Antibody Fv design against a bacterial ribbon-helix-helix domain-containing protein

The target is a bacterial ribbon-helix-helix domain-containing protein: MEKRSVSLAGHRTSVALEPEFWQAIDEIAAERGVSLAGLIAEIDRSRDETNLASALRLMVLARYRPSPGTGD

The starting Fv, numbered sequentially along each chain, is: VH: EVQLVQSGAEVKKPGESLKISCKGSGYTSTSAMIGWVRQMPGKGLEWMGIINPNSGFTRYSPSFQGQVTISADKSITTAYLQWSSLKASDTAMYYCARLQYIDDSLLLDLWGQGTLVTVSS VL: DIVMTQTPLSSPVTLGQPASISCRSSQSLLSDSGTNFLSWLQQRPGQPPRLLIYEASNRFSGVPDRFSGSGAGTDFTLKISRVEAEDVGVYYCMQDLQYPYTFGGGTKVEIK

The two are predicted to dock like this:
């Protein structure tokens, strides 16, 4: 488990994820051309009732599988 | 000690190919992304692009897309910058740098010593 | 791409006196989280760049406290409170809000 702190809406929040997930998240931020903190803030704002760590893991999972429910 | 060690200076002619390297050592647990930066003689710094050495993912600055190839060999912790056909305008110092997460940022906290590439007829 | 503009291009200073370098970005570097994604780099003659300041005002590890950064949004300043001989070099601002990362044109600090 690797812990990172990030500023969300003016408050520091800690998230613990497996290193492999952080590697994927860093890559997704780079793919989108945004800062890591910006990506995390976007996920934090758009998540439903899942906690932030779970929302981030689900984002990583979605990147690596087809999206059958998207209507694409 | 954590270091990025780059391959030695190169003197080439236009049209020749070249591959320069950036080898990480002393890494403990993470595959940090590696950025490449150009500095033309007497000029400032220019972002070229990044690579994730684990996955091979790359993102190029638009100015460099199609001009160079960034690659890596994760088995030896090495990133590469490569030209298929050098031009005189490629004469520059080339740096690699590590992107390390600190606070809210992925920061260029560690830089290689640079590789001077000279392309002349 | 975010354009970074530095002034002055050259800053000759007397040893022991302050130096001040300005950086302006073409768009705000202030993120939704309240962080300004602006870094300062130092490049001594014949050396690679090194990180001095990140997130506008945070000194990187090992950087002397005579270096300070300030500013927000589009306007940022690096100050050296008392220039020493080892501070000779070129200073660059850099934004890391979005890719591609972009640099200012550099400010040469030299002893007069």
């Amino acid at each position: 488990m690797e812990k990172r702190s990030v500023s969300l809406a003016g408050h520091r929040t800690s998230v613990a994820l497996e290193p492999e997930f952080w590697q994927a998240i860093d890559e997704i931020a780079a793919e989108r051309g945004v800062s890591l903190a910006g990506l995390i803030a976007e996920i934090d704002r758009s998540r439903d009732e899942t906690n932030l760590a779970s929302a981030l893991r689900l984002m990583v999972l979605a990147r690596y599988r087809p999206s059958p429910g998207t209507g694409d | 000690e954590v270091q990025l060690v780059q391959s030695g200076a190169e003197v080439k002619k236009p049209g020749e190919s070249l591959k320069i390297s950036c080898k990480g050592s002393g890494y403990t647990s993470t595959s940090a992304m590696i950025g490449w930066v150009r500095q033309m003689p007497g000029k400032g710094l220019e972002w070229m692009g990044i690579i994730n050495p684990n996955s091979g993912f790359t993102r190029y600055s638009p100015s460099f897309q199609g001009q160079v190839t960034i690659s890596a060999d994760k088995s030896i912790t090495t990133a590469y910058l490569q030209w298929s056909s050098l031009k005189a305008s490629d004469t520059a110092m080339y740096y690699c740098a590590r992107l390390q997460y600190i606070d809210d940022s992925l920061l260029l906290d560690l830089w290689g010593q640079g590789t001077l590439v000279t392309v002349s007829s | 791409d975010i354009v970074m503009t530095q002034t002055p291009l050259s800053s000759p200073v007397t040893l022991g006196q302050p130096a001040s370098i300005s950086c302006r970005s073409s768009q705000s570097l202030l993120s939704d989280s309240g962080t300004n994604f602006l870094s300062w780099l130092q490049q001594r003659p014949g050396q690679p760049p090194r990180l001095l300041i990140y997130e506008a005002s945070n000194r990187f590890s090992g950087v002397p406290d005579r270096f300070s950064g300030s500013g927000a949004g589009t306007d940022f300043t690096l100050k050296i409170s008392r220039v020493e001989a080892e501070d000779v070099g070129v200073y660059y601002c850099m934004q890391d809000l979005q890719y591609p990362y972009t640099f200012g044109g550099g400010t040469k600090v030299e002893i007069k």

All structures and binding effects here come from computation rather than measurement.

The first candidate carries heavy Asn52→Thr in CDR-H2, and the binder is now predicted to bind the target more readily. Asn only grazes the target's helical residues Gln23 and Glu27, whereas Thr rests against Gln23 and hydrogen-bonds to Glu27. A compact side chain with both a methyl and a hydroxyl seems to suit this polar surface. This becomes the running best.

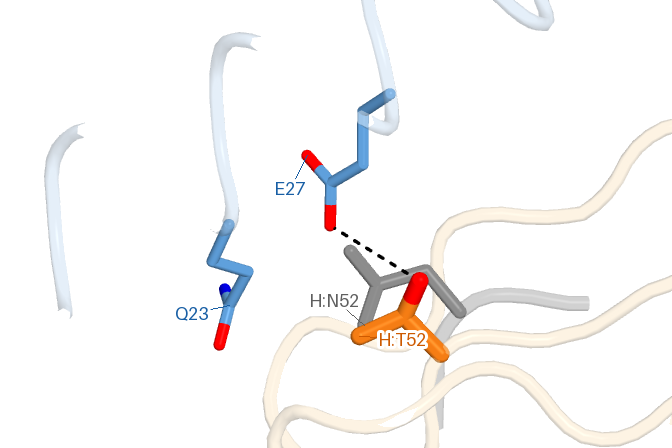
Heavy Asn52→Thr beside target Gln23 and Glu27, with the old side chain gray, the new one orange and target residues blue. Each close-up shows one of several predicted models, with close polar atoms joined by dashes; the text follows the consensus of the predictions, so the two can differ.

By the model's reckoning, the heavy Ile50→Tyr variant in CDR-H2 is a weaker binder than the running best. Ile hardly reaches target Ala30, while Tyr presses against it and hydrogen-bonds to its backbone. However, the binder shifts, and heavy Thr52 loses its bond to target Glu27, suggesting that the ring fits only at its neighbors' expense. Ile50 stays.

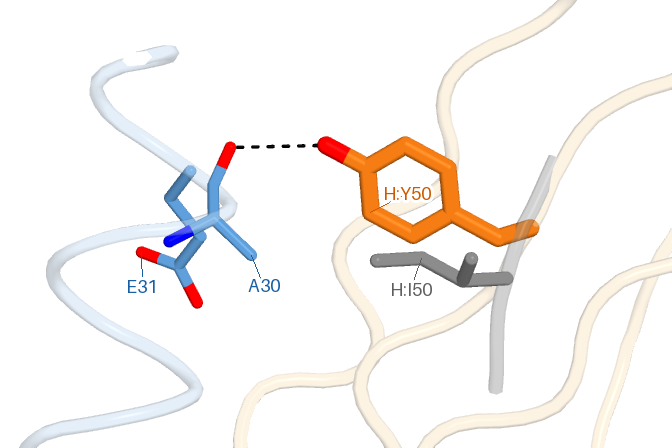
Heavy Ile50→Tyr with target Ala30 and Glu31.

The predicted affinity of the heavy Met33→Arg and heavy Phe57→Asn variant, set against the running best, comes out far behind. Met33 in CDR-H1 lies against target Asp26 and Glu27, and Phe57 in CDR-H2 covers target Glu27, Ala30 and Glu31. The candidate has no reliable pose, so lost packing is only a possible cause. Neither mutation is kept.

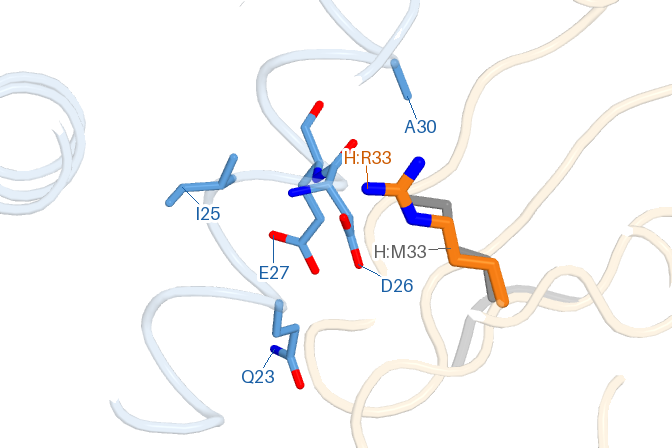
Heavy Met33→Arg, overlaid on the earlier pose, with target Gln23, Ile25, Asp26, Glu27 and Ala30.

Heavy Ser55→Tyr, compared with the running best, is predicted to reduce affinity sharply. This CDR-H2 serine hydrogen-bonds to target Glu27. Tyr holds its hydroxyl much farther out and may crowd the helix, though the variant cannot be placed well enough to tell. Ser55 stays.

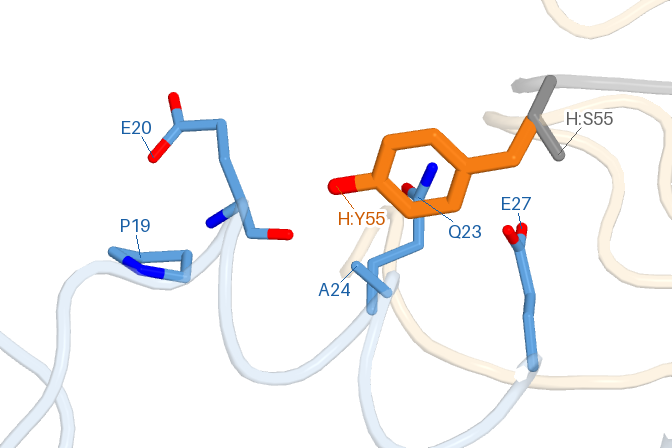
Heavy Ser55→Tyr, overlaid on the earlier pose, with target Pro19, Glu20, Gln23, Ala24 and Glu27.

With heavy Gln100→Glu and heavy Asp103→Glu in CDR-H3, the binder is expected to bind much less readily. Gln100 has no lasting target contact, and Asp103 only brushes target Ser5 and Arg12. These contacts do not explain the drop, and the new pose is uncertain. The pair is dropped.

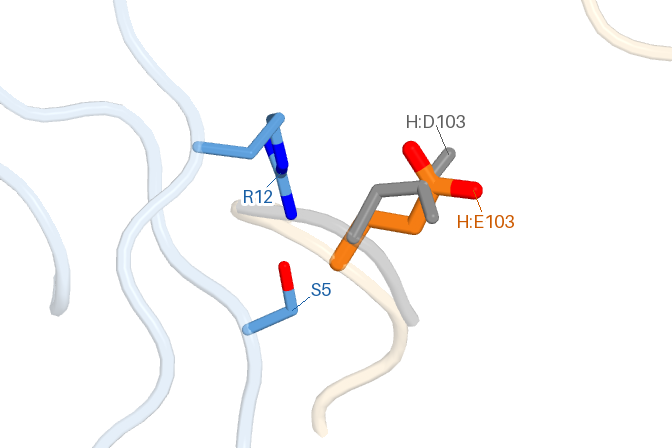
Heavy Asp103→Glu with target Ser5 and Arg12.

The model rates the candidate with heavy Met33→Glu and heavy Asn54→His a far weaker binder than the running best. Glu would put a negative charge beside target Asp26 and Glu27, and His replaces a hydrogen-bond partner of target Gln23. Either could hurt, but no dependable pose emerges, and neither is kept.

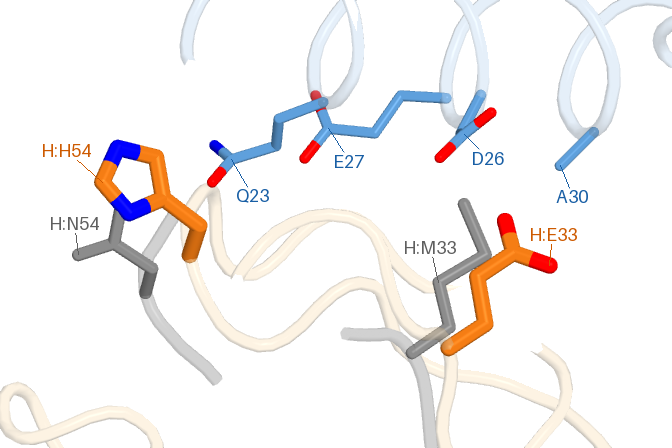
Heavy Met33→Glu and Asn54→His, overlaid on the earlier pose, with target Gln23, Asp26, Glu27 and Ala30.

For heavy Thr52→Asn with light Asp32→Ala, computed affinity comes out behind the running best. One undoes the earlier gain, and the other removes the CDR-L1 carboxylate that forms a salt bridge with target Arg45. The pose is unresolved and the effects cannot be separated. The running best stands.

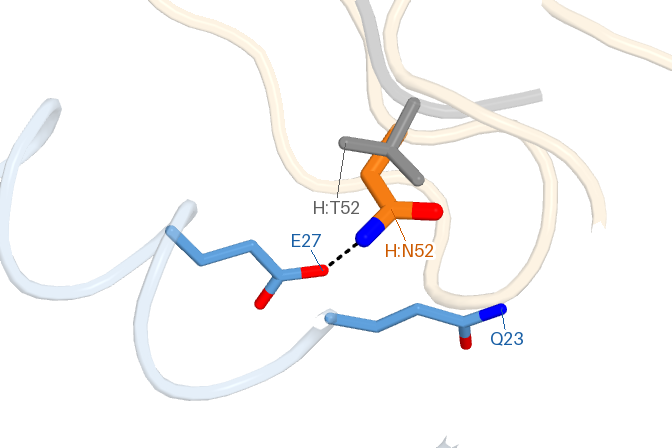
Heavy Thr52→Asn with target Gln23 and Glu27.

Heavy Met33→Pro with heavy Asp103→Glu is predicted to enhance affinity over the running best. Pro33 sits on target Ala30, a nonpolar match, where Met lay against acidic residues. The longer Glu103 reaches target Arg12 for a salt bridge. Heavy Thr52 trades target Gln23 and Glu27 for Glu31, which heavy Ser55 also bonds to, while heavy Asn54 loses its bond to target Gln23. Both mutations are carried forward, though neither earns the credit alone; Glu103 also appears in an earlier losing pair.

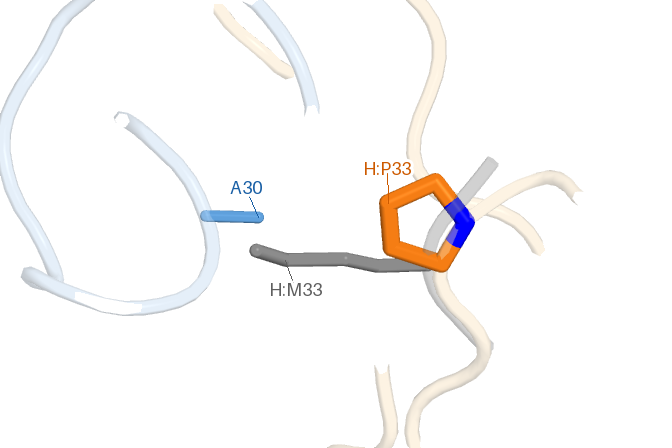
Heavy Met33→Pro with target Ala30, the old binder overlaid on the new pose.

Given heavy Ser29→Phe and heavy Ala32→Tyr in CDR-H1, the binder is predicted to bind far less readily. Ser29 only skims target Gln23, and Ala32 makes no regular contact. Large rings might distort the loop, but there is no trustworthy pose to show it. Both are discarded.

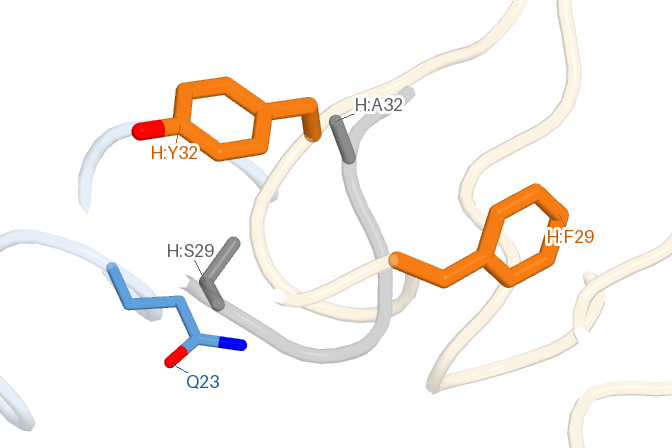
Heavy Ser29→Phe and Ala32→Tyr, overlaid on the earlier pose, with target Gln23.

As modelled, the heavy Leu107→Asn variant in CDR-H3 is a weaker binder than the running best. Neither side chain stays in contact with the target, but neighboring heavy Leu106 comes away from target Ala29. Leu107 may support the loop's shape, and it is retained.

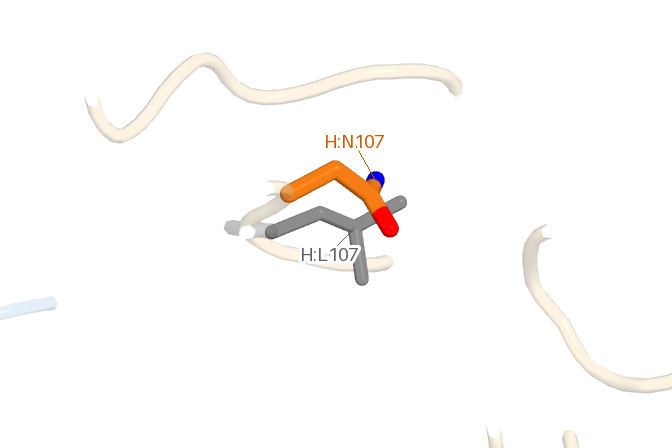
Heavy Leu107→Asn, with no target residue near enough to draw.

The computed affinity of the heavy Leu99→His and light Asp96→Asn variant comes out far ahead of the running best. Leu99 in CDR-H3 grazes target Ala30, Asp96 in CDR-L3 has no steady contact, and neither replacement engages the target. The gain may be indirect: heavy Tyr101 leaves target Arg4 and settles against Asp26 and Ala29 on the target helix, bonding to the latter's backbone. Heavy Pro33 loses its contact with target Ala30, and heavy Glu103 its salt bridge. The two mutations enter the running best together.

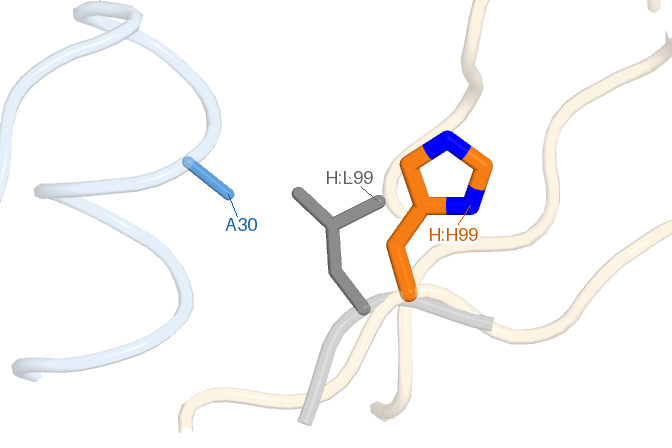
Heavy Leu99→His with target Ala30.

Heavy Thr52→Tyr with heavy Arg59→Pro is predicted to reduce affinity greatly. Tyr52 lies across target Asp26, Glu27 and Ala30 instead of bonding to Glu31, and Pro59 lacks Arg's faint contact with that glutamate. The binder shifts, pulling heavy Ser55 from target Glu31 and heavy Tyr101 from target Ala29. Either the ring's bulk or proline's rigidity could be responsible, and neither is kept.

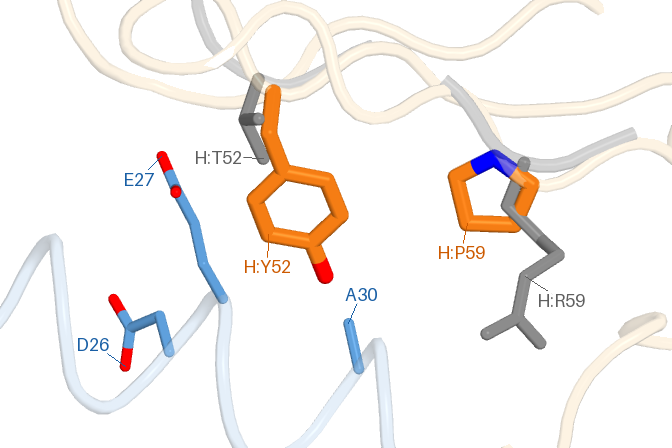
Heavy Thr52→Tyr and Arg59→Pro with target Asp26, Glu27 and Ala30, the old binder overlaid on the new pose.

Carrying heavy Leu106→Met and light Tyr99→Glu, the binder is expected to bind much less readily. Both original residues rest on target Ala30, and Tyr99 in CDR-L3 also bonds to its backbone and covers target Gly33. A carboxylate probably suits this uncharged patch poorly, although the candidate's placement is unreliable. The running best is unchanged.

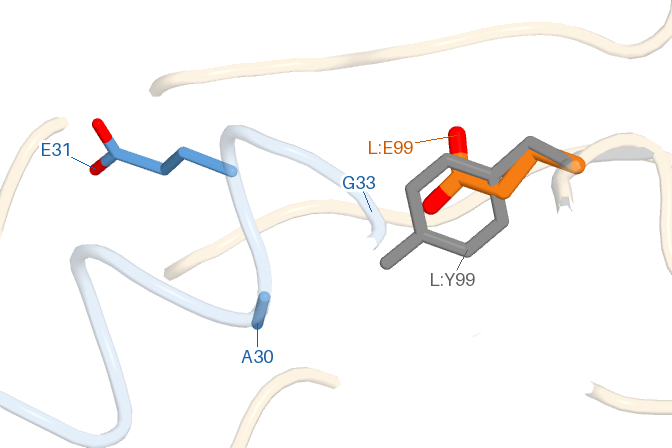
Light Tyr99→Glu, overlaid on the earlier pose, with target Ala30, Glu31 and Gly33.

By the model's estimate, heavy Tyr101→Phe with heavy Asp104→Asn makes a far weaker binder than the running best. Phe keeps the ring's packing but, lacking the hydroxyl, loses the hydrogen bonds to the target backbone at Ala29, Ala30 and Val34. Asn104 holds on to target Ala37 but loses Asp's bonds to target Leu36. Backbone recognition by CDR-H3 therefore appears important, and the pair is dropped.

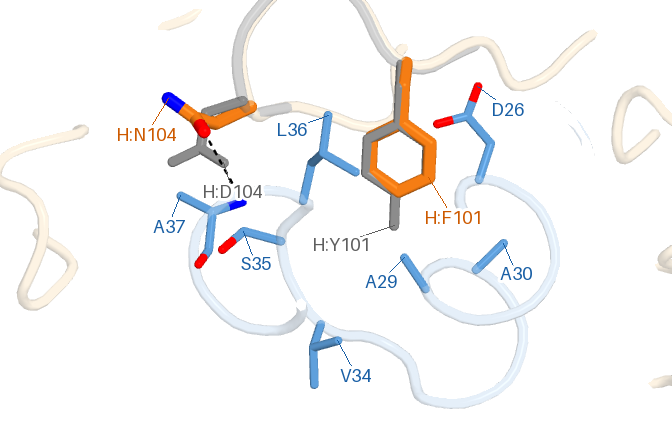
Heavy Tyr101→Phe and Asp104→Asn with target Asp26, Ala29, Ala30 and Val34 through Ala37.

With heavy Asn54→Tyr and light Ser33→Asn, predicted affinity comes out behind the running best. Tyr54 keeps the packing against target Glu27 and adds hydrogen bonds to it and to target Gln23. However, light Asn33 loses the backbone bond that Ser makes to target Ser7, and heavy Thr52 loses its bond to target Glu31. The losses seem to outweigh the gains, and neither mutation is kept.

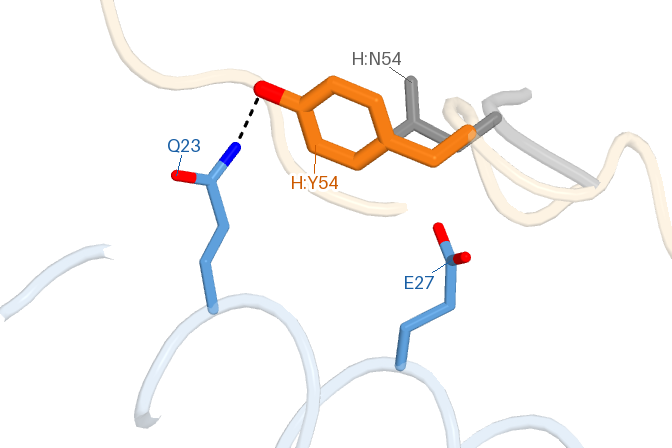
Heavy Asn54→Tyr with target Gln23 and Glu27.

Heavy Glu103→Tyr with heavy Asp104→Asn, compared with the running best, is predicted to reduce affinity steeply. Position 103 remains marginal to the interface. Asn104 still bonds to the backbone of target Leu36 and Ala37, but loses the main-chain pairing with the former and the packing on the latter. Light Ser33 also releases target Ser7. Removing negative charge near target Arg12 may contribute. Both mutations are discarded.

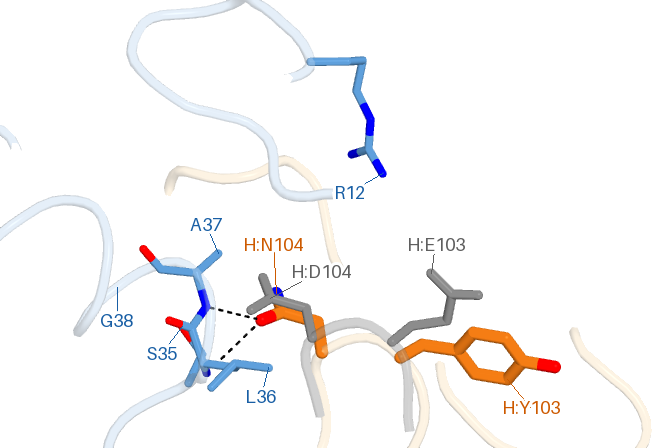
Heavy Glu103→Tyr and Asp104→Asn with target Arg12 and Ser35 through Gly38.

The best design overall carries heavy Met33→Pro, Asn52→Thr, Leu99→His and Asp103→Glu, plus light Asp96→Asn. It has a confidently modelled interface and is predicted to bind far more strongly than the start.

Its sequence is: VH: EVQLVQSGAEVKKPGESLKISCKGSGYTSTSAPIGWVRQMPGKGLEWMGIITPNSGFTRYSPSFQGQVTISADKSITTAYLQWSSLKASDTAMYYCARHQYIEDSLLLDLWGQGTLVTVSS VL: DIVMTQTPLSSPVTLGQPASISCRSSQSLLSDSGTNFLSWLQQRPGQPPRLLIYEASNRFSGVPDRFSGSGAGTDFTLKISRVEAEDVGVYYCMQNLQYPYTFGGGTKVEIK

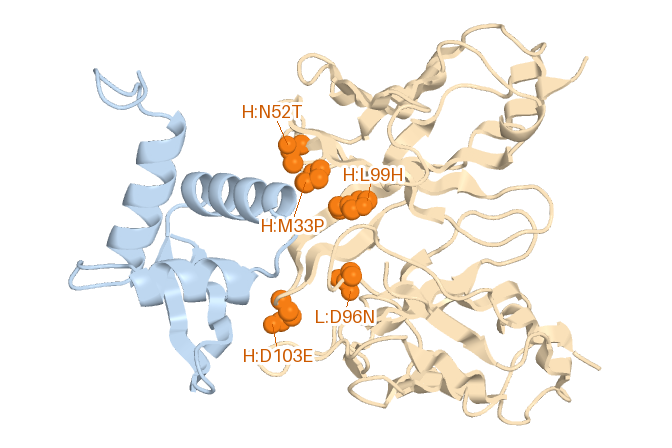
The final complex, with the target pale blue, the binder pale orange and side chains that differ from the start as orange spheres.

The predictions favor a binder that covers the target helix around Ala30 and hydrogen-bonds to the nearby backbone. Heavy Tyr101 is central, supplying a ring for packing and a hydroxyl for the backbone, while heavy Asp104 holds target Leu36 and Ala37. Nonpolar heavy Leu106 and aromatic light Tyr99 cover target Ala30, and light Phe37 rests on target Ser35. Small hydroxyl-bearing residues suit the polar edges: heavy Thr52 and Ser55 at target Glu31, heavy Ser31 at target Gln23, and light Ser33, through its backbone, at target Ser7. Residues without steady contacts matter too, with heavy Leu107 and the pairing of heavy His99 with light Asn96 both favored.

The predictions disfavor tyrosine at heavy 50 or 55 and asparagine at heavy 107. Less certainly, because the evidence comes from paired mutations, they disfavor large rings at heavy 29, 32, 52 or 54, charge at heavy 33 or light 99, and loss of the heavy Tyr101 hydroxyl or heavy Asp104 carboxylate. Added contacts tend not to improve predicted affinity when the bulk that makes them displaces existing hydrogen bonds.